The surface this nanobody covers is a patchwork of exposed hydrophobic side chains, glycine and proline turns, threonines and a few charges. It belongs to a DUF2690 domain-containing protein from Streptomyces, of which the sequence here may be a single domain. Every structure and binding effect below is a model's prediction, not an experimental finding.

Target: MLKDVPSCGDYPEIGGTLAGAENNTSCGDGTEPNSTGAWTAKSTTVFGRTVELRYNSTTQCAWGRIVGGAPGDEIWVDRSADGGETWSPMLGFTTITSGNDAYTTQWNDAGLVMRACGTNGPGGAIECTGWF

Starting nanobody: QVQLVESGGGLVRTGGSLRLSCAASGSIDKYLLMKWYRQAPGLQREWIATILTKDRIHYASSVEGRFTGSRENEETVYLYLNNLEPEDTAVYYCEVLDIIKRKSYWGQGTQVTVSS

Structure prediction before any mutation:
């Protein structure tokens, strides 16, 4: 069972996506999350911010949410087809522009694993949840 | 190591415009978030904008519509300050957040002063 998140320097361009998400017509990559019946599958903290991986079992979509933050904090998700050995980074990259929270677009997680990552603004800290 | 140099600050009248620039040099990784902050005397540093790509820029709601970011290349970004008001007076800072190394770097700042 692979539990560790690999240290990987092989990131695509910011905002890029992998083409051809799995054939899951109920979840479109990069679309507005359907939060009806969604739940928090994984969470972590980064200097008082809560970073969550949200999941909808009906659509099999996942997305990131950050709460308790401040303007300038970031939230994104990573997606992996090999249990977290390699991944598509920084999907749905979103910044808190006002207020204290933000969420990413949703991404197909059927047959895959995903994690959410967030930052604490000018502190430069980045923390990611476990893979789900 | 990454070094950052901001420039373009100065004194302008209310309603005026300035272009700030931030140039990064040194050992630069592929995934850098280039961010603008400002700090007025006695206040906390305020996030202004994050420039992800030439076409994807996120702004603080307080400056959206008046300030415009752009990216010239992987090492250089601009911040266009339009319709400046006295409350925009601050030292403007550039930060680079290296996503791979999980490390941030700061420039020395450039002073913007808006006179009434």
């Amino acid at each position: 069972m692979l539990k560790d998140v690999p240290s990987c320097g092989d990131y695509p361009e910011i905002g890029g996506t992998l083409a051809g998400a799995e054939n899951n017509t109920s979840c479109g990559d990069g679309t507005e999350p359907n939060s009806t019946g969604a739940w928090t599958a994984k969470s972590t903290t980064v200097f008082g911010r809560t970073v969550e991986l949200r999941y909808n079992s009906t659509t099999q979509c996942a997305w990131g949410r950050i709460v308790g933050g401040a303007p300038g904090d970031e939230i994104w998700v990573d997606r992996s087809a090999d249990g977290g050995e390699t991944w598509s980074p920084m999907l749905g990259f979103t910044t808190i522009t006002s207020g204290n929270d933000a969420y990413t677009t949703q991404w197909n997680d059927a047959g895959l694993v995903m994690r959410a990552c967030g930052t604490n603004g000018p502190g430069g800290a980045i923390e990611c949840t476990g893979w789900f | 190591q990454v070094q950052l140099v901001e420039s373009g600050g100065g004194l302008v009248r209310t309603g005026g415009s300035l272009r700030l620039s931030c140039a990064a040099s040194g050992s630069i990784d592929k995934y850098l978030l280039m961010k603008w902050y400002r700090q007025a005397p006695g206040l906390q540093r305020e996030w202004i904008a994050t420039i992800l790509t030439k076409d994807r820029i996120h702004y603080a709601s307080s400056v959206e519509g008046r300030f415009t970011g752009s990216r010239e290349n992987e090492e250089t970004v601009y911040l266009y300050l339009n319709n400046l008001e006295p409350e925009d007076t601050a030292v403007y800072y550039c930060e680079v957040l290296d996503i791979i190394k999980r490390k941030s770097y700061w420039g020395q700042g450039t002073q913007v002063t808006v006179s009434s």

Residues are numbered sequentially along each chain, not by an antibody scheme. Each step mutates the incumbent, the best design so far, and all mutations are in the binder.

Step 1 is R102→K in CDR3. The arginine lies against the target's I126 and hydrogen-bonds to its backbone, close to the like charge of target R115. The variant's predicted affinity sinks far below the incumbent's. The model cannot place it reliably, so its contacts are unknown. Lysine keeps the awkward positive charge and may fit less well against I126.

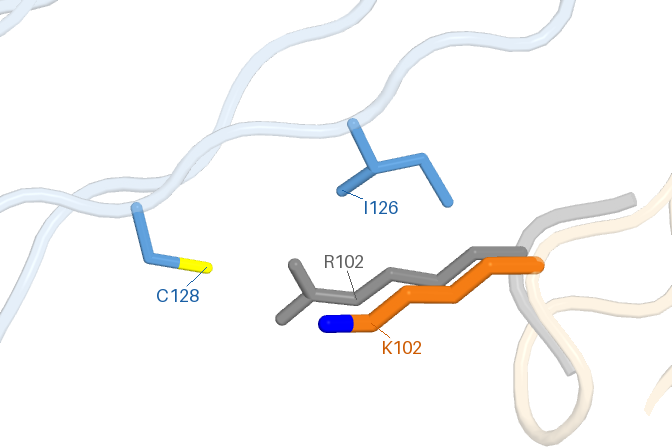
R102→K overlaid on the incumbent's pose near target I126 and C128, with the old side chain gray, the new one orange and target residues blue. Only one of the repeated predictions is pictured each time, with dashes for its possible hydrogen bonds; only those that persist from model to model count as bonds in the text.

Step 2 is H58→S/L97→E. H58 in CDR2 touches target F93, T94 and T95, hydrogen-bonding to T95, while L97 in CDR3 rests on target G124. According to the prediction, the pair makes the binder much worse at holding the target. No dependable pose emerges. Burying a charge in place of leucine could be costly, but the two effects cannot be separated.

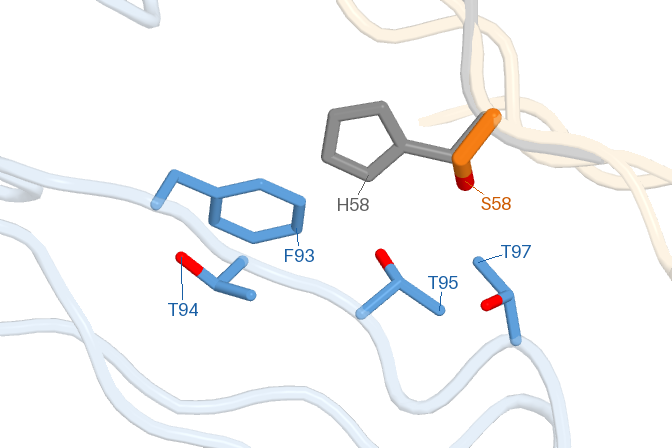
H58→S overlaid on the incumbent's pose beside target F93, T94 and T95.

Step 3 is L52→M/S104→A. L52 in CDR2 contacts target I14 and F93, and S104 in CDR3 grazes target P122, G123 and G124. Judged against the incumbent, the pair confers sharply diminished predicted binding. The docking is uncertain, and no contacts explain why such mild changes cost so much.

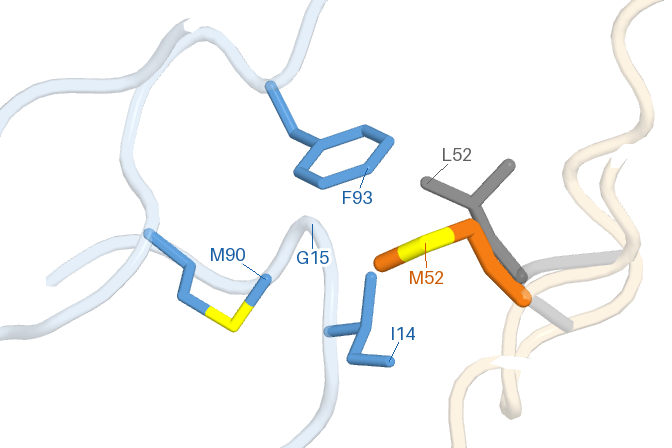
L52→M overlaid on the incumbent's pose near target I14, M90 and F93.

Step 4 is Y31→S/H58→Q. Y31 in CDR1 leans on target Y11, E13 and I14, and H58 on the stretch from F93 to T95. Versus the incumbent, the variant is expected to bind worse. Its placement is unreliable, though removing both rings plausibly sacrifices contact area.

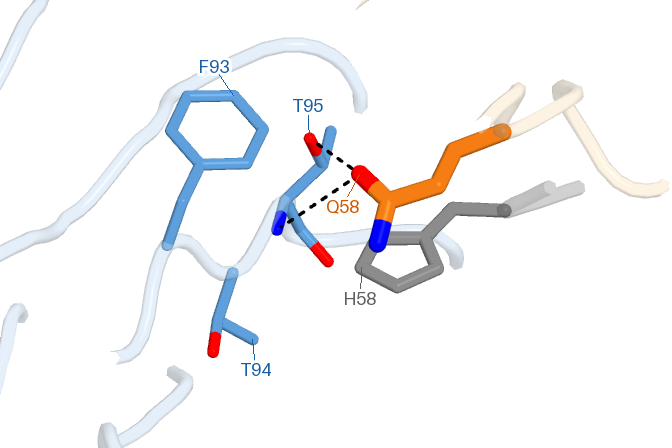
H58→Q beside target F93, T94 and T95.

Step 5 is L33→T, at a CDR1 leucine that meets target F93. Predicted affinity falls far below the incumbent's. The model settles on no clear arrangement. Threonine's hydroxyl may be a poor neighbor for the phenyl ring.

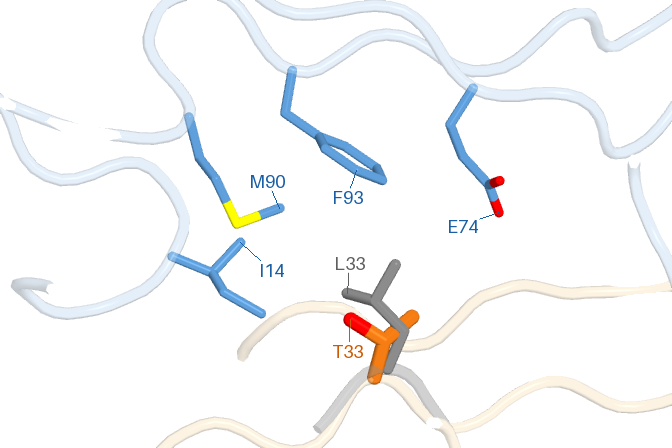
L33→T overlaid on the incumbent's pose near target E74, M90 and F93.

Step 6 is Y31→R/L97→F, replacing the tyrosine against target Y11, E13 and I14 and the leucine against target G124. The prediction makes this binder much worse at holding the target. It has no trustworthy pose. Arginine may substitute poorly for the ring, or phenylalanine may be too bulky so close to the target's backbone.

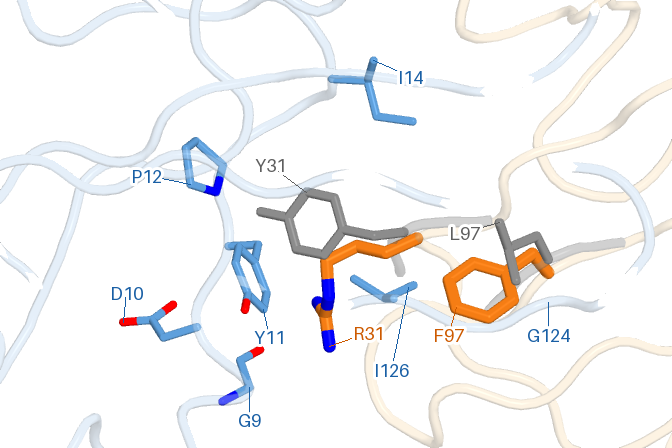
Y31→R/L97→F overlaid on the incumbent's pose near target Y11, I14, G124 and I126.

Step 7 is Y31→E alone, changing the same contact with target Y11, E13 and I14. Judged against the incumbent, it confers greatly diminished computed binding. The complex is again ill defined. Glutamate might be repelled by E13, but the loss of the ring is what all three variants at this position share.

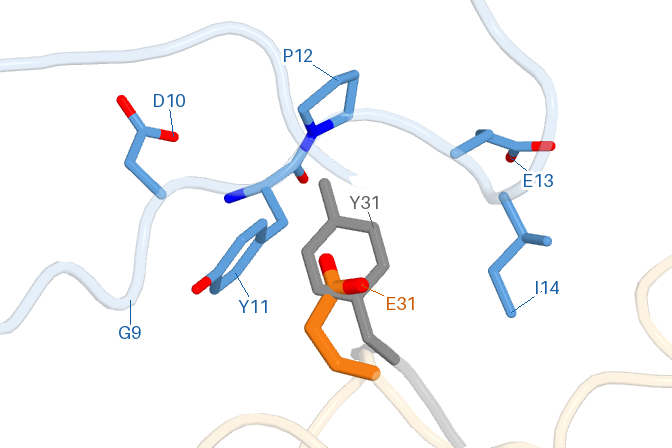
Y31→E overlaid on the incumbent's pose near target Y11, E13 and I14.

Step 8 is L33→M/L52→V. Both leucines touch target F93, and L52 also reaches I14. Versus the incumbent, the variant is predicted to bind worse. Its position on the target is uncertain. Both replacements are hydrophobic, which suggests that shape also matters around F93.

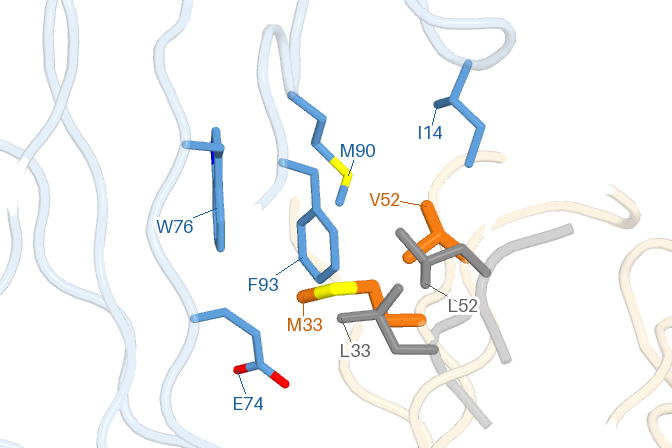
L33→M/L52→V near target I14, M90 and F93.

Step 9 is K35→N/T53→E. K35 in CDR1 forms a salt bridge with target E74 and a hydrogen bond to the backbone of G72, while T53 in CDR2 touches target I14. The variant's affinity probably drops far below the incumbent's in the model. No convincing complex forms. Asparagine cannot make a salt bridge and glutamate suits isoleucine poorly, so either could be responsible.

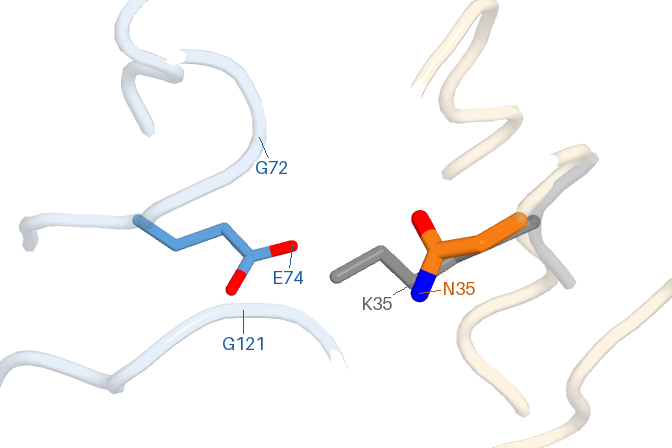
K35→N overlaid on the incumbent's pose near target G72 and E74.

Step 10 is K30→R/S104→E. K30 in CDR1 has no lasting contact, and S104 only brushes target P122 to G124. According to the prediction, the pair leaves the binder far worse at holding the target. There is no reliable pose, and such faint starting contacts do not explain the loss.

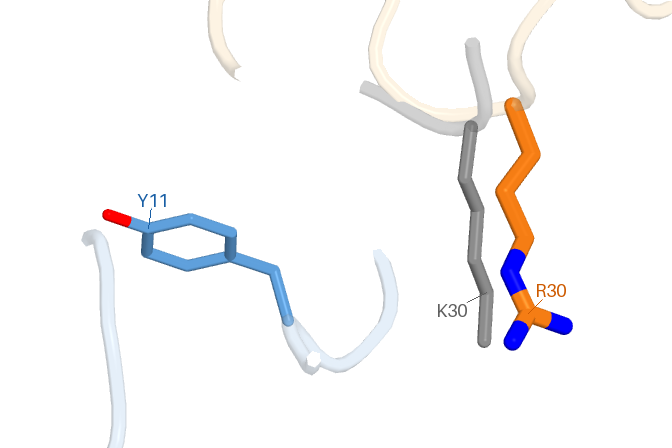
K30→R overlaid on the incumbent's pose near target Y11.

Step 11 is H58→A/I99→V. H58 lies along target F93 to T95, and I99 in CDR3 sits against target W76 and M90. Judged against the incumbent, the pair confers improved predicted binding, and both mutations are carried forward. A58 touches only T95, while V99 keeps W76 and M90. The pose shifts, giving up the backbone hydrogen bonds from binder S61 to target T97 and from binder R102 to target I126. Smaller side chains may let the binder settle more comfortably, though neither mutation can be credited alone.

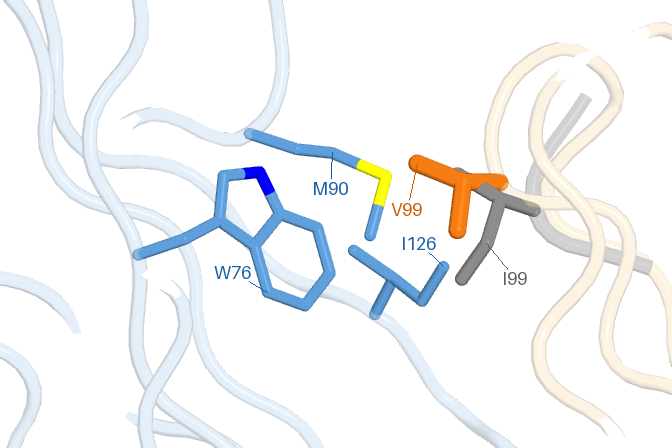
I99→V near target W76, M90 and I126.

Step 12 is A58→P/L97→M. A58 touches target T95, and L97 now contacts target T119, G124 and I126. Versus the new incumbent, the variant is expected to bind far worse. The model finds no secure placement. Proline may distort the backbone at 58, or methionine may fill the leucine's space poorly.

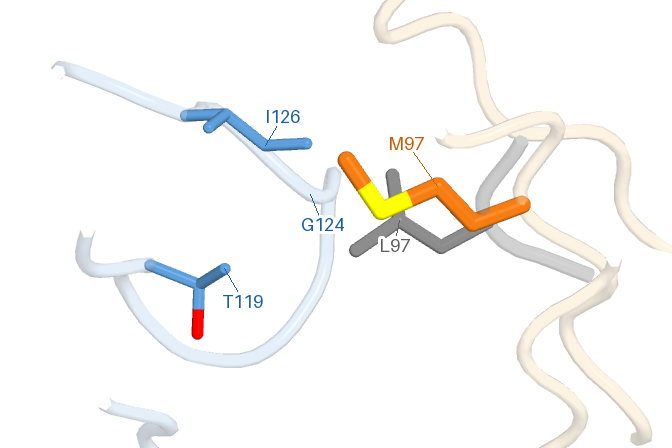
L97→M overlaid on the incumbent's pose near target T119, G124 and I126.

Step 13 is A58→N/R102→L. A58 rests on target T95, and R102 lies against target I126, still close to R115. Predicted affinity rises above the incumbent's, and this variant takes over. N58 restores a hydrogen bond to T95, and L102 nestles against I126 and C128.

The pose shifts again. Binder T50 gains a hydrogen bond to target E74, K35 presses closer to that glutamate, and I100 reaches target P89, while L97 leaves G124 and binder W106 leaves P122. Removing the positive charge that lysine retained in step 1 plausibly helps, but the asparagine may contribute too.

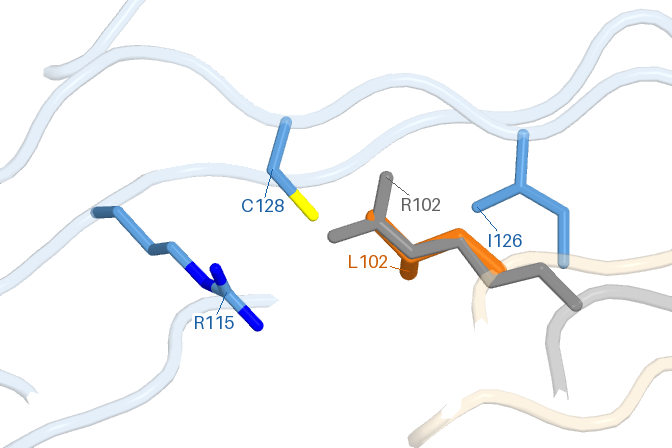
R102→L near target R115, I126 and C128.

Step 14 is E95→K/K103→R, both in CDR3. E95 skims target G121 and G124, and K103 skims target I126. According to the prediction, the pair makes the binder much worse at holding the target. K95 hydrogen-bonds to the backbone of G121, and R103 remains peripheral. However, the pose moves: T50 loses its bond to E74, binder R56 loses its bond to the backbone of F93, and N58 no longer sits snugly on T95. The new bond apparently cannot pay for that disruption.

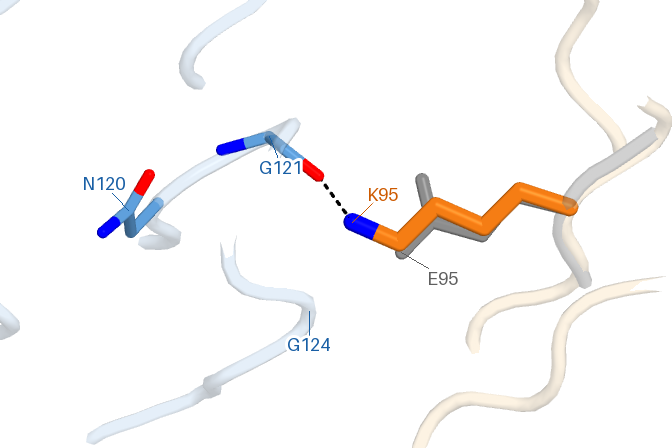
E95→K near target N120, G121 and G124, with the old binder overlaid on the new pose.

Step 15 is T50→M/N58→F, both in CDR2. T50 hydrogen-bonds to target E74 and touches F93, and N58 hydrogen-bonds to target T95. Judged against the incumbent, the pair confers severely diminished predicted binding. The binder adopts a different pose, with M50 against M90 and F93 and with F58 making no consistent contact. Neither side chain can make the original hydrogen bonds, and their bulk may dislodge the binder.

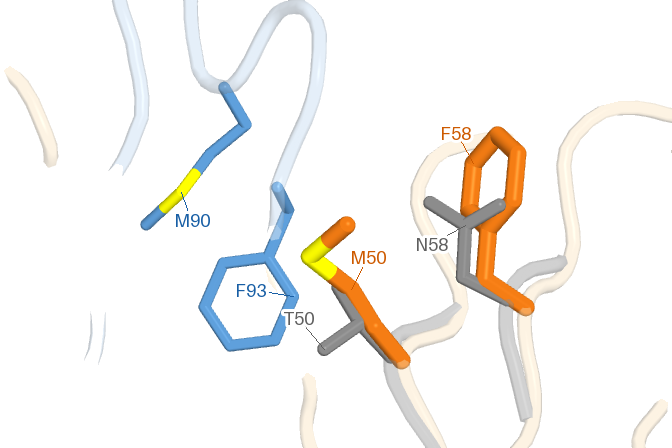
T50→M/N58→F near target M90 and F93, with the old binder overlaid on the new pose.

Step 16 is L33→V, where the leucine now touches target M90 and F93. Versus the incumbent, the variant is predicted to bind better, and it is kept. Valine retains both partners, so the contacts alone do not explain the gain. It resembles the threonine of step 5 in shape but lacks the hydroxyl, suggesting a site that wants something compact and nonpolar, although the surrounding design has changed since then.

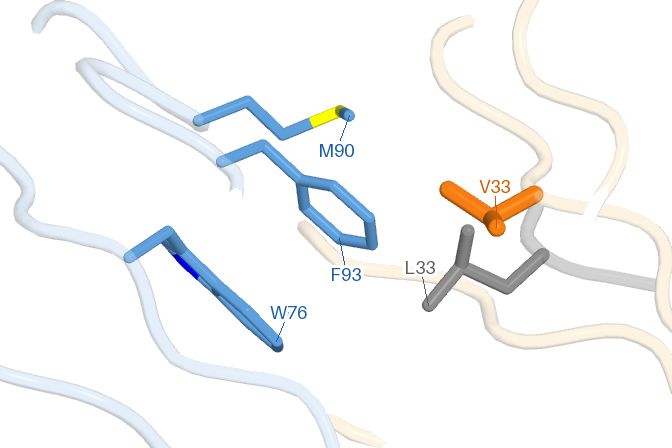
L33→V near target W76, M90 and F93.

Step 17 is K30→D/L32→T, at CDR1 positions with no persistent target contact. Predicted affinity stays about level with the incumbent's, so the incumbent stands. D30 just brushes target M1 and K3, and T32 still makes no regular contact. Both probably lie too far out to matter much.

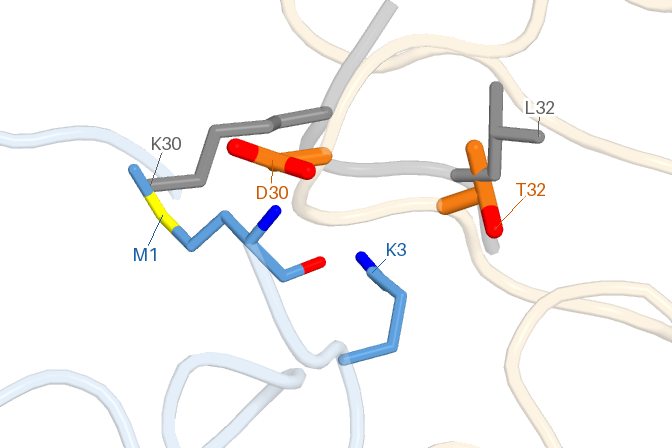
K30→D/L32→T with target M1 and K3.

The best design overall comes from step 16 and carries L33→V/H58→N/I99→V/R102→L relative to the start. It is predicted to bind far better than the starting nanobody, with a confidently modelled interface.

Final nanobody: QVQLVESGGGLVRTGGSLRLSCAASGSIDKYLVMKWYRQAPGLQREWIATILTKDRINYASSVEGRFTGSRENEETVYLYLNNLEPEDTAVYYCEVLDVIKLKSYWGQGTQVTVSS

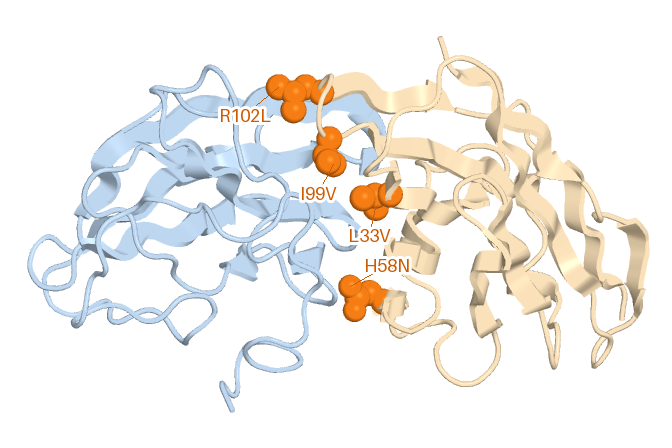
The whole final complex, with the target pale blue, the binder pale orange and the side chains that differ from the start as orange spheres.

The predictions favor compact hydrophobic side chains over the target's W76, M90 and F93, supplied by binder V33, L52 and V99. Beside them, Y31 ends up against target P89 and M90, and I100 against P89. Leucines suit binder positions 97 and 102, covering target I126 and C128 without placing a positive charge near R115. Framework aromatics complete the cover, with W47 on target P71, G72, T95 and T97, and Y37 on G121 and P122.

The favored polar contacts are specific. Target E74 takes a lysine at binder 35 and a hydroxyl at 50, target T95 takes a modest hydrogen-bonding partner such as N58, and the backbone of F93 takes R56. The predictions discourage losing the ring at 31, putting a polar group at 33 or using lysine at 102. On the weaker evidence of paired mutations, they also discourage bulk at 50 and 58, proline at 58, replacing K35 or L97, and reversing the charge at 95.